Scientist: A glutamate on a loop, in a site made mostly of helices, marks the surface this nanobody faces on immunity protein Imm1 from Actinomycetes. Numbering is sequential along each chain, with no antibody scheme.

The target, possibly one domain of the protein: MEASYKHGAGVRLLRGDDDIDSFLAELLGAGPDYRSATIYAVDEAAAEDPSHELVIGVDEATALGAVRYAGDDGEWFSKGEKINPDGVRFTYYGTAHEYPADSEVPLDVVRQALRELLANEGKRPECVTWQAAGD

The starting nanobody: QVQLVESGGGVVQPGRSLRLSCAASGFSSTIFIVGWYRQAPGKQRELVARIIVSTDTINYADSVKGRFTISRDNSKNTMYLQMNSLKPEDTAVYYCAAIATDSDNKLGRYWGQGTQVTVSS

Predicted structure:
Amino acid sequence: MEASYKHGAGVRLLRGDDDIDSFLAELLGAGPDYRSATIYAVDEAAAEDPSHELVIGVDEATALGAVRYAGDDGEWFSKGEKINPDGVRFTYYGTAHEYPADSEVPLDVVRQALRELLANEGKRPECVTWQAAGD
Amino acid sequence: QVQLVESGGGVVQPGRSLRLSCAASGFSSTIFIVGWYRQAPGKQRELVARIIVSTDTINYADSVKGRFTISRDNSKNTMYLQMNSLKPEDTAVYYCAAIATDSDNKLGRYWGQGTQVTVSS
């Protein structure tokens, strides 16, 4: 599984739960310009680009995050319990990206989404409550 | 059951030093991040210092760089904040905090109850 979050850091290979936890701790501590990561569950034998993309956002201060999935069945965002009145944004390579105001989920849900993406070879994680990307 | 307990707060004169301690218990597994936050009256809680455990990376707020030092003693499961050259603007409730897994291997955020630090002449 391949993860990218920072200019010059290259692609990080995540081969199991220990790699996922180490990466998540690094992302949480990377600072205000680097709060998002792009994730692909790639097959080493595959010659083609992956047909899916997972984007995660995390915030150390709140211990919340959000998830975006794009695949063959469309584009999806996580759906949480609350509306954030300030909106939901995660910085990706220095640029803030907007998420639905109700997309925040517990950080452990983001962690489990990464585990499921790896285990199920890029299928949309079932541990997340999803909402379709709106118009 | 994860618990964080701060100690070492008090009232001190400007220019003096104080050492805060945070004793951690109930961890069954991985600690991701440990650190100190503070909240002054009428202000938002702010990061003071933290350690990213997997890389031993330490970060400080600009307002405390060169004056405060964070450290850990893994043998005692304790974190410290050495606060030197204290200023009135350092007056706040100081919180020990962690991102760690609990006994059920669920990642979560844990806070201590806080310890008051007051710097006044």

Colleague: Every structure and binding effect here is computed, not measured. At the start, the binder's CDR1 and CDR2 lie along the target helix from Asp21 to Gly29 and reach that glutamate, Glu60. CDR3 extends to the target helix carrying Arg111.

Scientist: What does the first round's swap, F32M in CDR1, do?

Colleague: It ranks lower. Methionine meets the target's Asp21 and Ala25 as phenylalanine does, but the binder's Arg50, Ile99 and Lys106 each lose some packing. A flexible chain may seat the nanobody less well, and Phe32 stays.

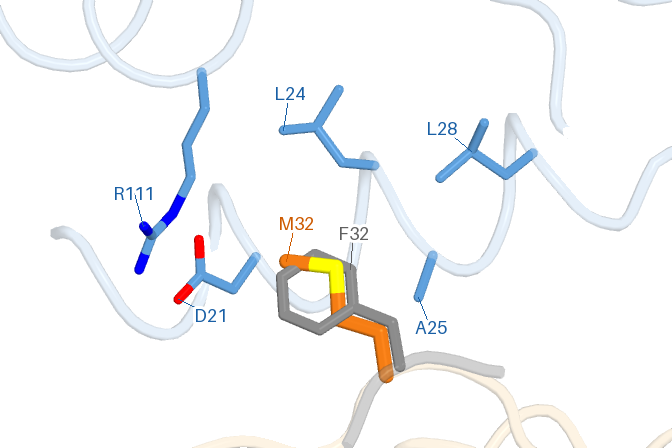
F32M near target Asp21, Ala25 and Leu28, with the old side chain gray, the new one orange and the target's residues blue. The close-ups each come from a single predicted structure, whose polar contacts are dashed; the text goes by what most predictions agree on, which may be fewer bonds.

Scientist: And S54V, in CDR2?

Colleague: That is predicted to boost binding. Serine only grazes the target's Ser22 and Ala25, whereas valine rests against Ser22, so the added bulk probably closes a gap. The binder's Arg109 also gains a hydrogen bond to the backbone of target Glu60. Val54 is kept.

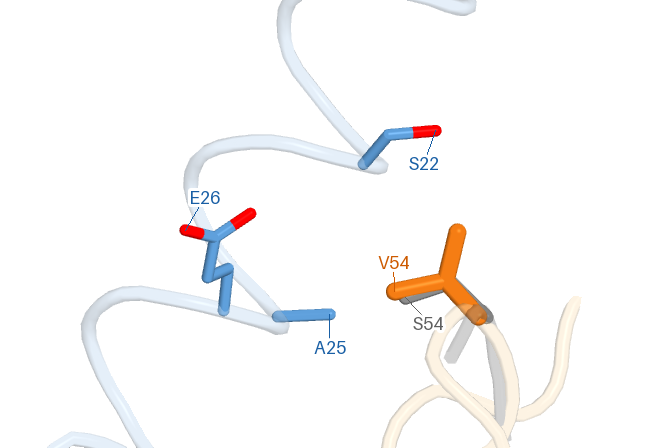
S54V beside target Ser22, Ala25 and Glu26.

Scientist: How does I99N fare in CDR3?

Colleague: It ranks far lower and is dropped. Isoleucine lies against the target's Glu60, but with asparagine the nanobody cannot be placed reliably. The position may need a nonpolar side chain, though there are no trustworthy new contacts to confirm that.

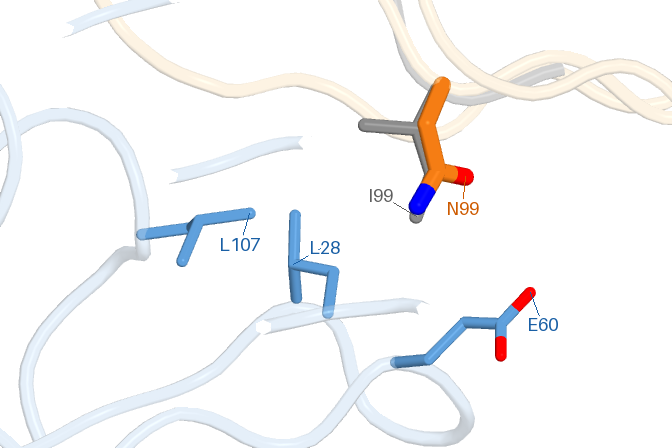
I99N laid onto the earlier design's pose, with target Leu28, Glu60 and Leu107.

Scientist: What about F32A+L107V?

Colleague: The pair is predicted to diminish binding, so neither is kept. Alanine loses the ring's contacts with target Asp21 and Ala25, although the binder's Ile31 picks up Asp21. In CDR3, valine preserves leucine's packing against target Leu107, Asp108 and Arg111, and its backbone hydrogen bond to Asp108. That points toward position 32, without separating the swaps.

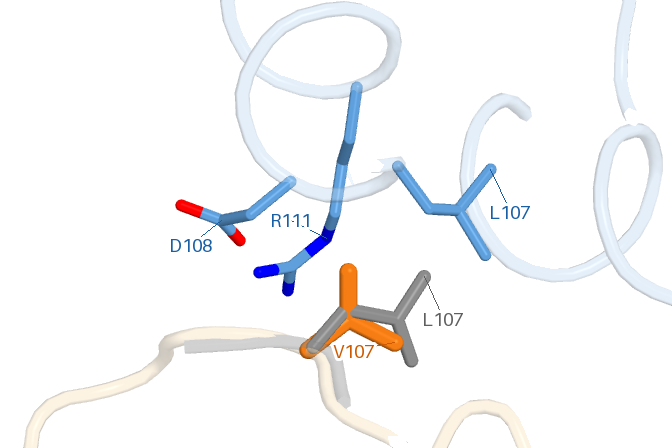
L107V on the binder, facing target Leu107, Asp108 and Arg111.

Scientist: What happens with S103L?

Colleague: The ranking is about the same. Neither side chain at this CDR3 position keeps in touch with the target, so the extra hydrophobic surface seems to go unused. The hydrogen bond from binder Arg109 to target Glu60 disappears at no evident cost. Ser103 stays.

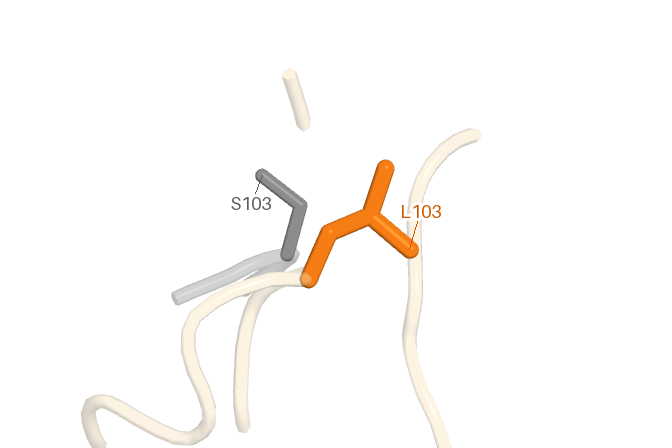
S103L, with no target residue close enough to draw.

Scientist: And F32M+T55A?

Colleague: This is expected to be a weaker binder, and both swaps are discarded. Methionine again touches target Asp21 and Ala25, while alanine in CDR2 gives up threonine's faint contact with target Glu26. Since F32M ranks lower alone, it could account for this too.

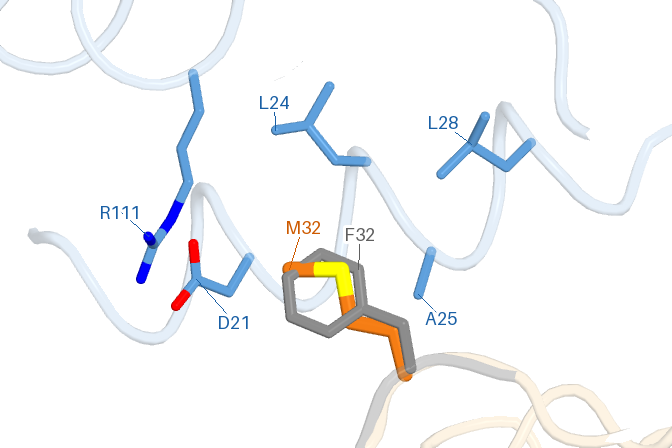
F32M with target Asp21, Leu24, Ala25 and Leu28.

Scientist: What does R109L do in CDR3?

Colleague: It ranks higher and joins the best design so far. Arginine hydrogen-bonds to the backbone of target Glu60 and touches Ala63. Leucine gives up the bond but covers both Thr62 and Ala63 on the target. Their methyl groups plausibly suit a nonpolar partner better than a long, charged one.

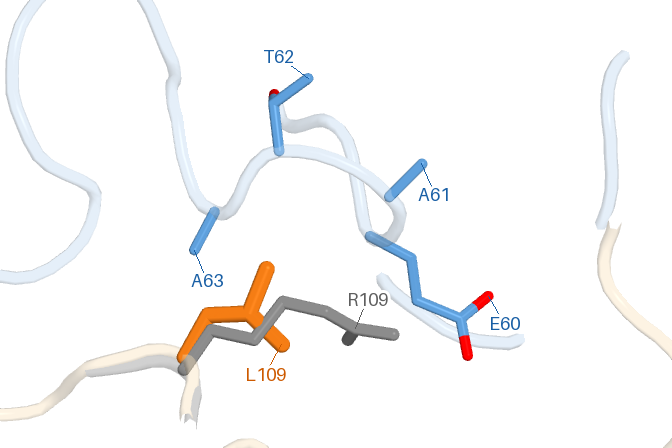
R109L beside target Glu60, Ala61, Thr62 and Ala63.

Scientist: How about F32L+T55S?

Colleague: Together they are predicted to boost binding, and both carry forward. Leucine keeps the contacts with target Asp21 and Ala25, and serine lets go of a light touch on target Glu26. The contacts don't explain the gain. Leucine may fit the helix more neatly, but neither swap is tested alone.

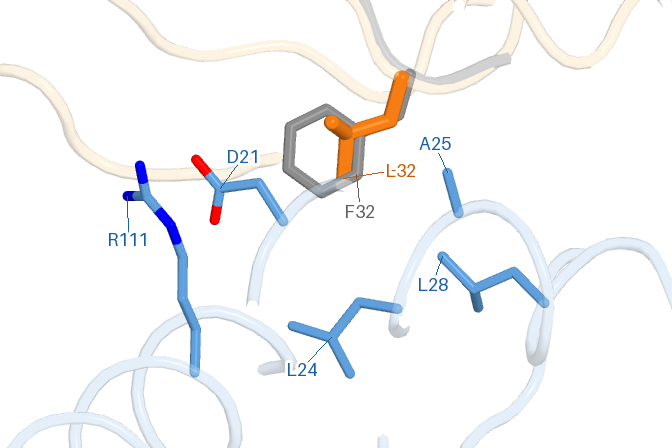
F32L near target Asp21, Ala25 and Leu28.

Scientist: What comes of R50Q+N59D, both in CDR2?

Colleague: That design ranks lower and is set aside. Glutamine retains arginine's hydrogen bond to the backbone of target Gly29, but loses the salt bridge to Glu60 and the packing against both residues. The binder's Ile33 also leaves Glu60. Position 59 just brushes target Gly29 either way. Removing a positive charge and adding a negative one probably suits this acidic area poorly, though each swap's share is unknown.

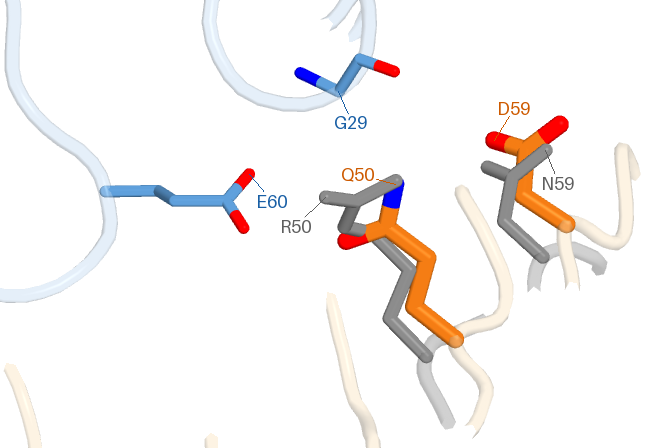
R50Q+N59D with target Gly29 and Glu60.

Scientist: And L109K?

Colleague: Lysine is predicted to diminish binding, so Leu109 stays. Like arginine, it bonds to the backbone of target Glu60 and touches Ala63 while missing Thr62. The binder's Arg50 also loses its hydrogen bond to target Gly29. Again, nonpolar packing seems worth more here than a polar link, which must compete with water.

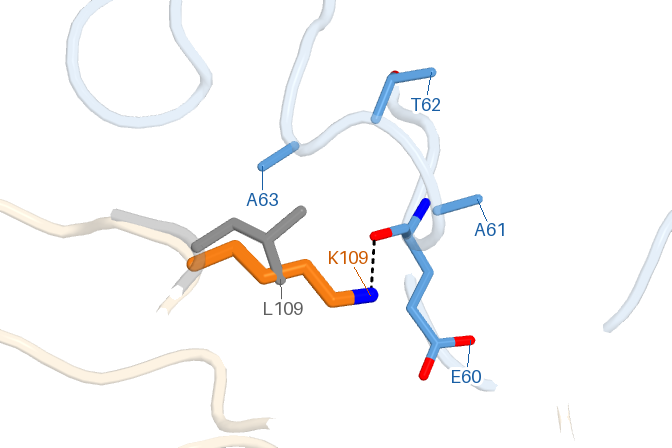
L109K beside target Glu60, Thr62 and Ala63.

Scientist: Where does I99M land?

Colleague: It ranks lower than the best design so far. Methionine keeps isoleucine's contacts with target Leu28 and Glu60 and even reaches the target's Ala63 and Leu107. However, binder Leu32 loses target Asp21, and binder Leu109 loses target Thr62. The longer chain may nudge the rest of the interface out of place. Ile99 remains.

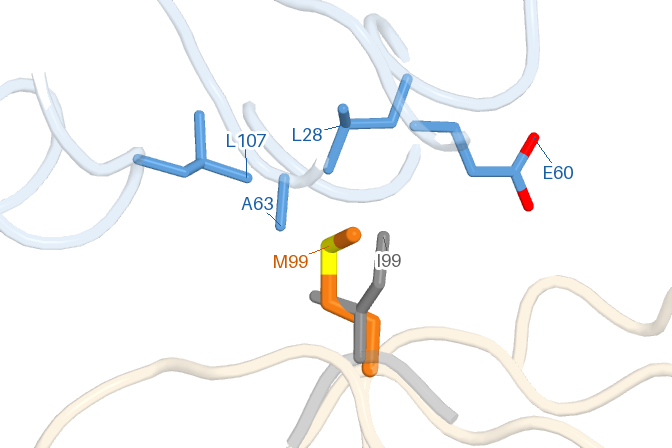
I99M among target Leu28, Glu60, Ala63 and Leu107.

Scientist: What about T101Q in CDR3?

Colleague: Predicted binding is essentially unchanged, and Thr101 stays. Glutamine turns a glancing contact with target Arg111 into a hydrogen bond. The cost of ordering a flexible side chain and shedding its water may cancel the benefit.

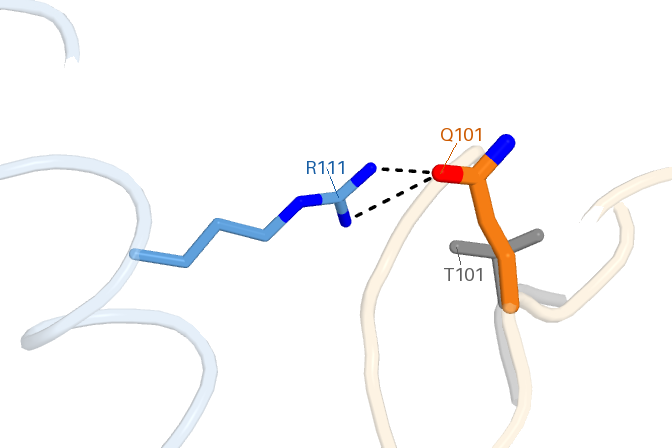
T101Q next to target Arg111.

Scientist: And V54N?

Colleague: It ranks about level, so Val54 is retained. Asparagine sits against target Ser22 as valine does and adds a hydrogen bond to it. Filling this space apparently matters more than polarity.

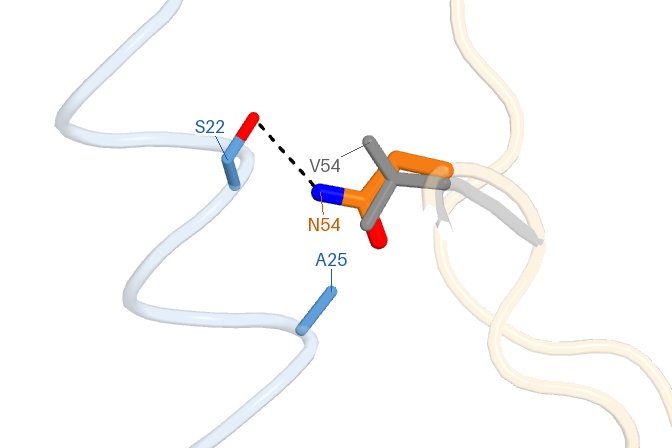
V54N with target Ser22 and Ala25.

Scientist: How does L32G turn out?

Colleague: It is expected to be a much weaker binder, and Leu32 stays. Leucine lies against target Asp21 and Ala25, but glycine has no side chain and holds neither. The binder's Ile31 gains contacts with target Asp21 and Arg111, evidently too little to compensate. The empty space is the likely cause, and glycine may also loosen CDR1.

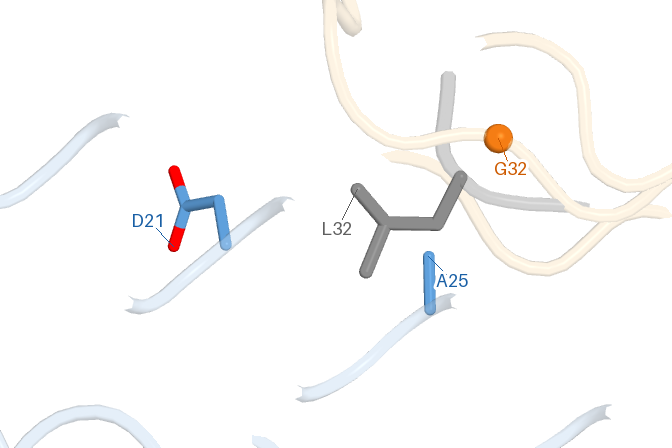
L32G beside target Asp21 and Ala25.

Scientist: What does V34M+V54P+N105D give?

Colleague: It is expected to be a stronger binder, and all three swaps are kept. Position 34 in CDR1 has no lasting target contact before or after. Proline holds on to target Ser22 and adds Ala25, which the binder's Ile33 now reaches too. In CDR3, aspartate keeps the backbone hydrogen bond to target Arg111 and replaces asparagine's side-chain bond with salt bridges to Arg111 and Arg115. Charge pairing and closer packing are both plausible reasons, but no swap can take the credit alone.

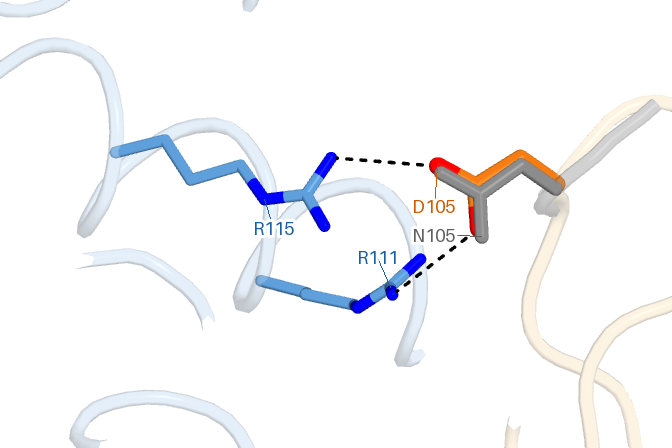
N105D with target Arg111 and Arg115.

Scientist: Which design comes out best overall?

Colleague: The one from that last round. Relative to the starting nanobody it carries F32L+V34M+S54P+T55S+N105D+R109L and ranks far higher, and its interface is predicted with confidence.

Its sequence: QVQLVESGGGVVQPGRSLRLSCAASGFSSTILIMGWYRQAPGKQRELVARIIVPSDTINYADSVKGRFTISRDNSKNTMYLQMNSLKPEDTAVYYCAAIATDSDDKLGLYWGQGTQVTVSS

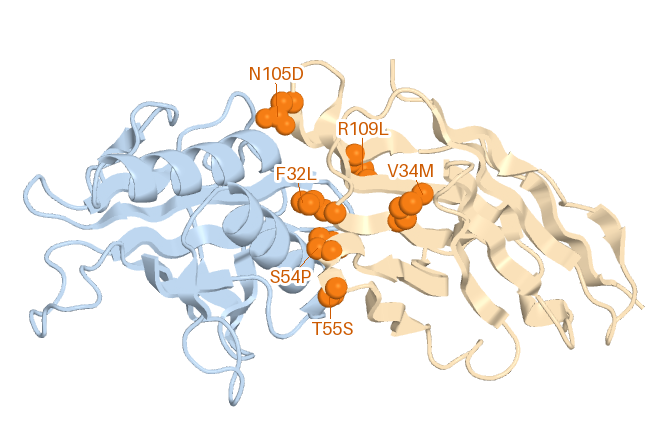
The whole final complex, with the target pale blue, the binder pale orange and the side chains that differ from the start as orange spheres.

Scientist: So what does this target want from a binder?

Colleague: The predictions favor well-fitted nonpolar side chains, flanked by charges that complement the target's. On the binder, that means leucine at 32 against target Asp21 and Ala25, isoleucine at 99 against target Leu28 and Glu60, and leucine at 109 over target Thr62 and Ala63. Position 54 seems to need enough bulk to rest on target Ser22: valine and asparagine do about equally well, and proline is part of the top design. The binder's Ile33, Ile52, Lys106 and Leu107 complete the packing, though none is swapped on its own.

For charge, the favored design pairs binder Arg50 with target Glu60, and binder Asp105 with target Arg111 and Arg115, although the evidence for both comes from combined swaps.

The predictions argue against a tiny residue or methionine at 32, asparagine or methionine at 99, and a long, positive side chain at 109. They show no clear reward for an extra hydrogen bond at 54 or 101, or for a hydrophobic side chain at 103, out of the target's reach. A snug fit that preserves the neighboring contacts appears to count for more than simply touching more of the target.